User: The target is a pyridoxamine 5'-phosphate oxidase N-terminal domain-containing protein from Mycobacterium.

Target sequence: MHLQRLIDVSRSRDHFDALARVLGRRKFATVATLGKDGRPHATEVIYAMSEPGEPVCFYVTTRTATRKVHNILACPDVAFVVPLARISAPWFPPRAAQFQGTAEIVDGQEEGALRAFNSSWFLRRILSTERRIVSRSGDLCFIRIRPDPVIFTYGVGMSVWKTLRRPKEAAGRIAIPADRLSER

Starting minibinder: SAFERLLRLFEEILRAASSGNSPKARELLEQFNDQFAENADRISDEEFLRLYPLLRDFWDKFFDQ

A model of the two together, with the target as the first chain:
């Protein structure tokens, strides 16, 4: 059997640790879900990454009566895109990380989600605000997203000038270390 | 104030969305998200309670049907 091309995946722990630090500091992402009609739906979300030393996952706070929750309950396959450029200008290339993964709806008291949302002052305020809203109008839950073992990146680990000079080299693939993957 | 600036930016997002200019609305929303996270320490708990649900409801109603 011949494979036409093998994809170079970095298995460097240092590359993953650098990516994880940036992902742990970002707060916003786009999540794509599949509707029951088979069409993709995308929306912006606030997320919290699991803590270092835990299996990698991404928690999204949401209400139970939303399109993304209904889609995930029907089909758990999702895509997740995190823009990484904090200072962006029209002439600079974007930086991002993205992956496919499996999502599930977990209870609003899920301990892993609570730890993740308590990891920063901003996320704590988001969680406390949602709890105040929900006590007046509905139920709170989390989406737990477990990424596939390889995260795709653009412009990560490169200077802006190197990215502009060598844009075809800007694409990358970083493996999640085995000890940070969810059990199988 | 940071709160007043964020509210005015959100009003611009709503105007762009209601006029059907989705590319403009998405551009302004990215600016809003960054400024919201960067300036959250200058926003009171009551102002946060007013502002955050507007953003969340916008996401749920206009981009996630």
């Amino acid at each position: 059997m011949h494979l036409q091309r093998l994809i170079d995946v970095s298995r460097s722990r240092d590359h993953f640790d650098a990516l994880a630090r940036v992902l742990g500091r970002r707060k916003f992402a786009t999540v794509a879900t599949l509707g029951k009609d088979g069409r993709p739906h995308a929306t912006e979300v606030i997320y919290a990454m699991s803590e270092p030393g835990e299996p990698v996952c991404f928690y999204v706070t949401t209400r139970t009566a939303t399109r993304k929750v209904h889609n995930i309950l029907a089909c758990p396959d999702v895509a997740f895109v995190v823009p990484l450029a904090r200072i962006s200008a029209p002439w600079f290339p974007p930086r991002a990380a993205q992956f496919q993964g499996t999502a599930e709806i977990v209870d609003g008291q899920e301990e892993g989600a609570l730890r993740a949302f308590n990891s920063s002052w901003f996320l704590r305020r988001i969680l406390s605000t949602e709890r105040r809203i929900v006590s007046r109008s509905g139920d709170l839950c989390f989406i737990r997203i477990r990424p596939d073992p390889v995260i795709f990146t653009y412009g990560v680990g490169m200077s802006v000038w190197k990215t502009l000079r060598r844009p075809k080299e800007a694409a990358g693939r970083i493996a999640i270390p085995a000890d940070r993957l969810s059990e199988r | 104030s940071a709160f007043e600036r964020l509210l005015r930016l959100f009003e611009e997002i709503l105007r762009a969305a209601s006029s059907g200019n989705s590319p403009k609305a998405r551009e302004l929303l990215e600016q809003f998200n960054d400024q919201f996270a960067e300036n959250a320490d200058r926003i009171s708990d009551e102002e946060f309670l007013r502002l955050y649900p507007l953003l969340r409801d916008f996401w749920d109603k206009f981009f996630d049907q």

Advisor: All structures and binding outcomes here are predictions from modelled complexes, not measurements.

User: The first round is L to I at position 49, where the binder's third helix rests against target R132. What does this do to predicted binding?

Advisor: It enhances predicted binding and becomes the baseline. I49 still meets R132, so the contacts don't explain the gain.

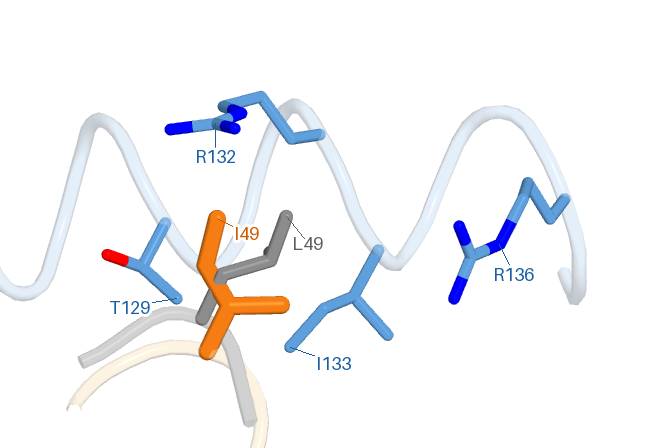
L to I at position 49 near target R132, with the old side chain gray, the new one orange and target residues blue. These views use one predicted model apiece and draw its polar contacts as dashes; the description keeps to bonds found in a majority of the models.

User: Next is A to V at position 37, in the second helix, touching target F28 and F122. Does this variant bind more or less avidly?

Advisor: About equally, by prediction, so the baseline stays. Valine keeps both contacts and reaches target K27, suggesting spare room with little reward for filling it.

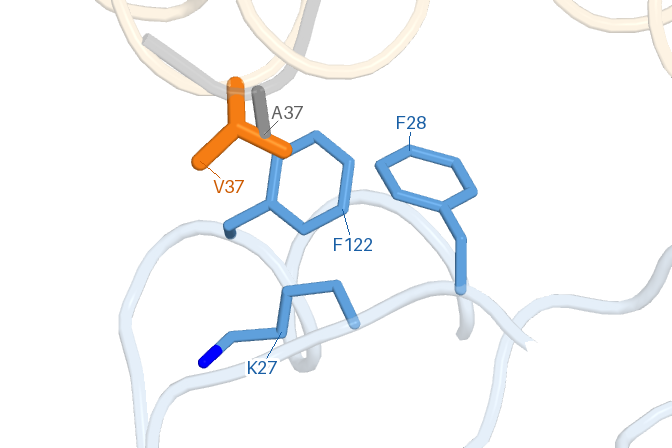
A to V at position 37, with target K27, F28 and F122.

User: Good or bad: F to Y at position 48 with Q to L at position 65? F48 lies against target R125, I126 and T129; the terminal Q65 has no lasting contact.

Advisor: Very bad for predicted binding, with no reliable complex emerging. Burying a hydroxyl at 48 may be costly, but either replacement could be responsible.

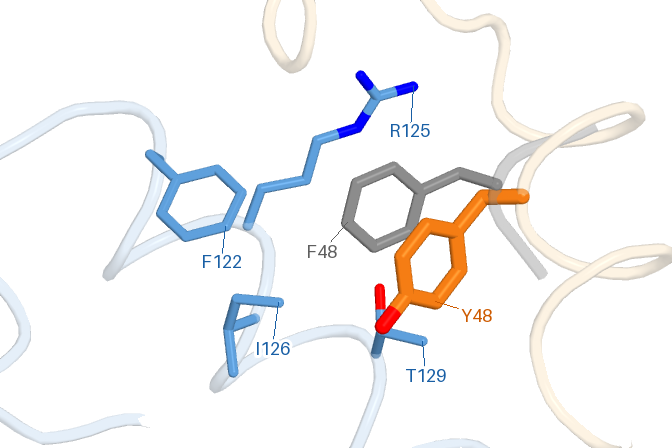
F to Y at position 48, overlaid on the baseline pose, with target F122, R125, I126 and T129.

User: Binder R56 forms a salt bridge with target E130 and lies against the similarly charged R63. True or false: R to Q at position 56 strengthens binding.

Advisor: False; predicted binding gets much weaker, and the binder's placement becomes uncertain. Glutamine may remain costly to bury while losing the charge pairing that compensates.

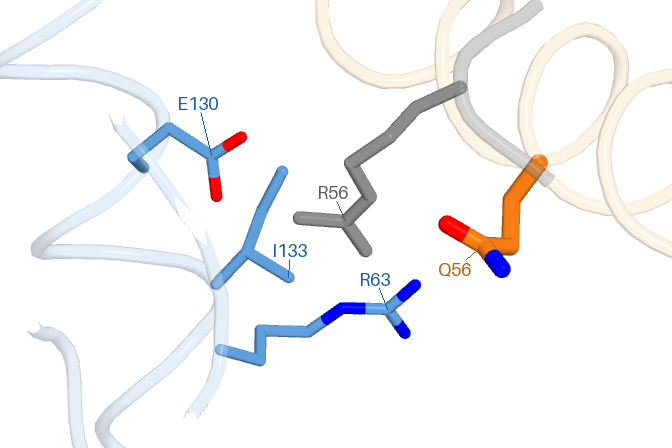
R to Q at position 56, overlaid on the baseline pose, with target R63 and E130.

User: Binder Y52 touches target I46 and I126 and hydrogen-bonds to E130. Explain the effect of Y to F at position 52.

Advisor: It severely impairs predicted binding, leaving no dependable pose. Only the hydroxyl is removed, so its bond to E130 probably matters.

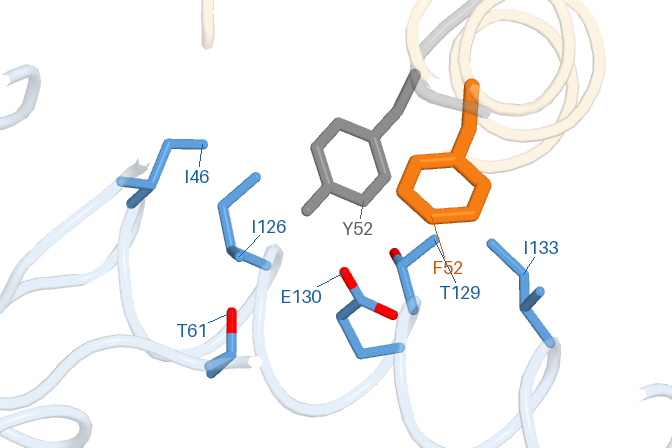
Y to F at position 52, overlaid on the baseline pose, with target I46, I126 and E130.

User: With Y to D at position 52, replacing that same tyrosine, is binding more or less avid?

Advisor: Far less avid in the prediction, again without a settled complex. Aspartate lacks the ring and would bring negative charge near target E130. The site seems to need both ring and hydroxyl.

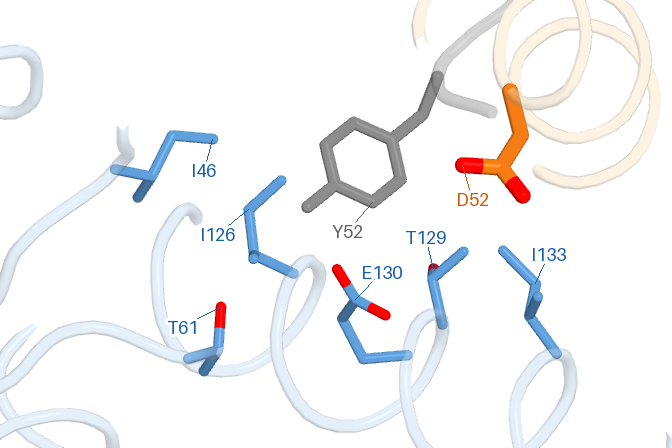
Y to D at position 52, overlaid on the baseline pose, with target I46, I126 and E130.

User: Binder D60 forms a salt bridge with target K68. Good or bad: D to N at position 60?

Advisor: Very bad, as modelled; no convincing arrangement appears. Asparagine is similar in size but neutral, suggesting that charge matters beside this basic patch.

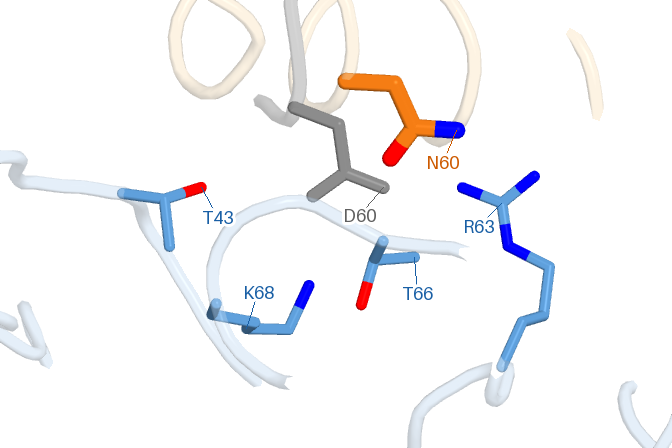
D to N at position 60, overlaid on the baseline pose, with target R63 and K68.

User: Binder F36 touches target F122, while R56 sits against target R63 and E130. True or false: F to W at position 36 with R to Y at position 56 strengthens binding.

Advisor: False; predicted binding falls sharply, and the pose is unresolved. Either bulky ring might crowd the interface, but their effects can't be separated.

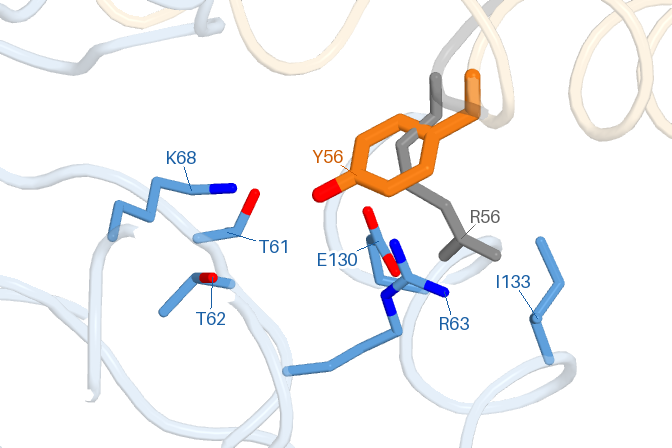
R to Y at position 56, overlaid on the baseline pose, with target R63 and E130.

User: Binder N33 touches target F28, and D45 pairs with target R125. What happens with N to K at position 33 and D to E at position 45?

Advisor: The pair enhances predicted binding and is carried forward. K33 keeps F28 and forms a salt bridge with target E44, while the longer E45 switches to R132. Elsewhere, binder W59 gains a hydrogen bond to E44 and A40 loses one to R125. Better charge pairing plausibly helps, though neither replacement earns credit alone.

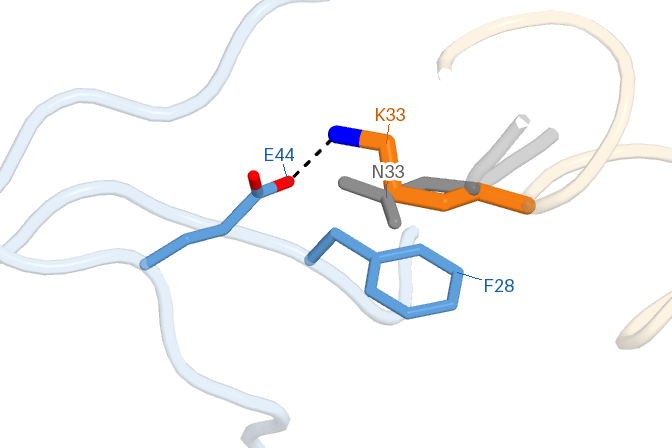
N to K at position 33, with target F28 and E44.

User: This round combines F to P at position 48 and Y to K at position 52. Both original rings touch target I126 and T129, and Y52 bonds to E130. More or less avid?

Advisor: Much less avid, by prediction, with no trustworthy placement. Proline may disrupt the third helix, and lysine cannot supply a ring's broad packing surface; either could suffice.

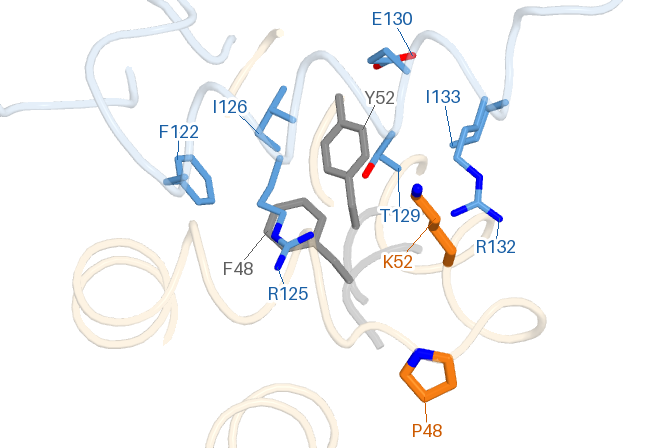
F to P at position 48 and Y to K at position 52, overlaid on the baseline pose, with target F122, I126 and E130.

User: Binder R56 now touches target R63, E130 and I133. Good or bad: R to L at position 56?

Advisor: Good for predicted binding, and it becomes the baseline. Leucine only grazes E130 and I133, so the salt bridge is dispensable. Relief from R63's repulsion can't be the whole explanation, since glutamine also removes the charge. A modest, nonpolar, helix-friendly side chain may fit better than glutamine or tyrosine, though those are tried on an earlier baseline.

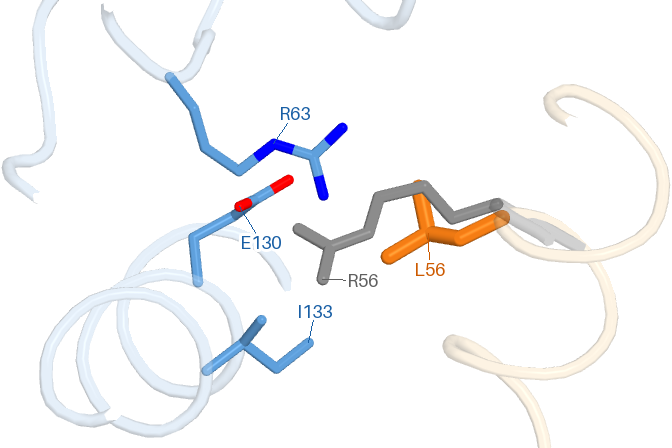
R to L at position 56, with target R63, E130 and I133.

User: Binder D34 pairs with target R26 and R86; F48 touches target F122, R125, I126 and T129. True or false: D to F at position 34 with F to L at position 48 strengthens binding.

Advisor: False; computed binding is far weaker, with no reliable pose. Lost salt bridges, poorer filling at 48, or both could explain it.

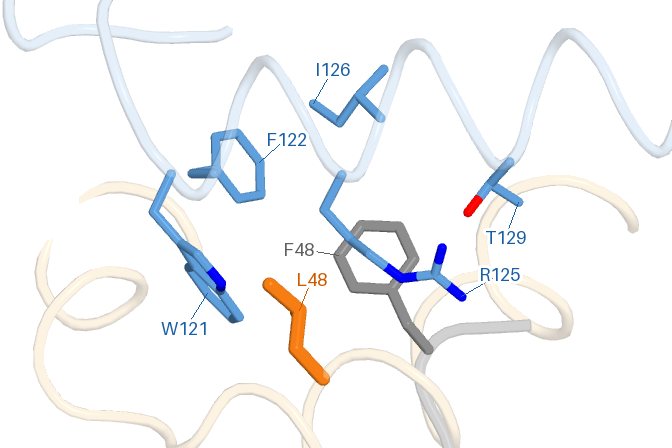
F to L at position 48, with target F122, R125, I126 and T129.

User: Binder E45 and E46 both pair with target R132. Explain the effect of E to Q at position 45 with E to R at position 46.

Advisor: They greatly impair predicted binding. Q45 just brushes target R125, R46 finds no stable partner, and binder F48 loses target T129. This arginine-rich helix probably prefers acidic neighbours.

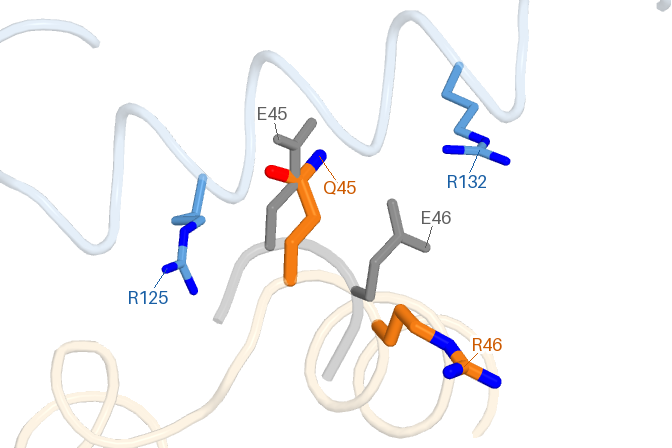
E to Q at position 45 and E to R at position 46, with target R125 and R132.

User: Binder I49 touches target R132, and Q65 has no persistent partner. With I to L at position 49 and Q to H at position 65, is binding more or less avid?

Advisor: More avid, by prediction, so both enter the baseline. L49 adds target T129. H65 rests on target V45 and hydrogen-bonds to T43 and the E44 backbone, while its own backbone bonds to K68. Binder W59 and F63 also gain contacts with this strand. Histidine may anchor the tail, though its contribution isn't isolated, and the preference at 49 may depend on context.

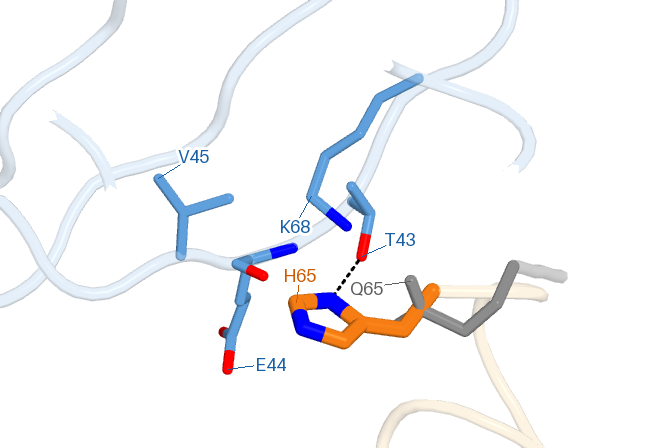
Q to H at position 65, with target T43, E44, V45 and K68.

User: Binder A40, in a loop, nestles against target W121 and F122, with a backbone hydrogen bond to W121. Good or bad: A to E at position 40?

Advisor: Very bad for predicted binding; no clear pose remains. A larger, charged side chain probably fits poorly against these rings.

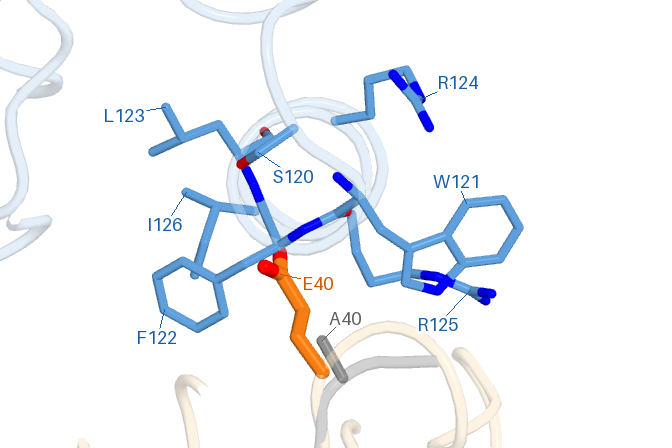
A to E at position 40, overlaid on the baseline pose, with target W121 and F122.

User: Binder F63 lies on target T43 and E44, its backbone bonding to H41. True or false: F to L at position 63 strengthens binding.

Advisor: False; predicted binding gets weaker. Leucine only skims target A42 and E44, and binder W59, D64 and H65 lose contacts with V45, R67 and T43, respectively. The ring likely braces this end of the binder.

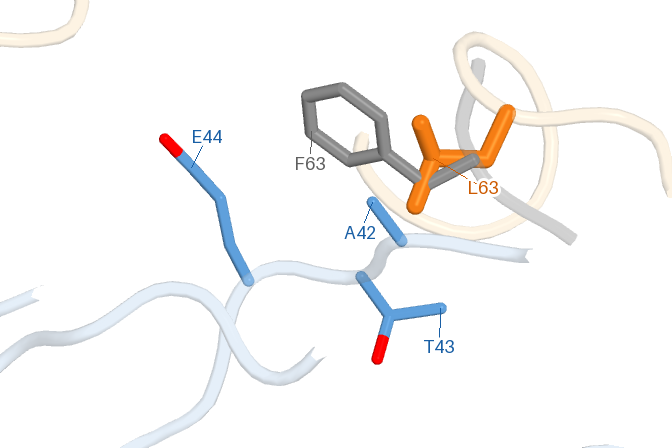
F to L at position 63, with target A42, T43 and E44.

User: Which design is best overall, and what does this target want?

Advisor: The best, predicted to bind far better than the start, carries K33, E45, L56 and H65, with position 49 back to leucine: SAFERLLRLFEEILRAASSGNSPKARELLEQFKDQFAENADRISEEEFLRLYPLLLDFWDKFFDH

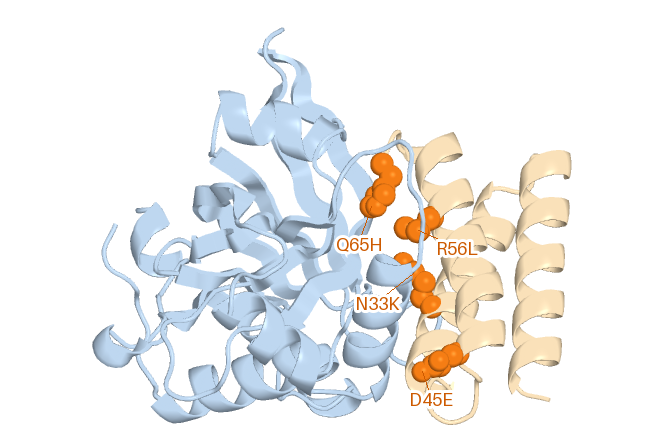
The final complex, with the target pale blue, the binder pale orange and side chains that differ from the start as orange spheres.

The predictions favor an aromatic core: binder F48 against target F122 and I126, Y52 bonding to target E130, and W59 and F63 along the target's E44 strand. Position 48 is only changed alongside other positions and W59 never is, so their roles are less certain.

Around that core, they favor binder acids at 34, 45, 46 and 60 near basic target residues, and lysine at 33 opposite target E44. Alanine suits 40, leucine suits 56 and histidine appears to suit 65, while 37 and 49 tolerate similar nonpolar residues. They disfavor losing the hydroxyl at 52, the charge at 60 or the ring at 63, and placing glutamine at 56 or glutamate at 40.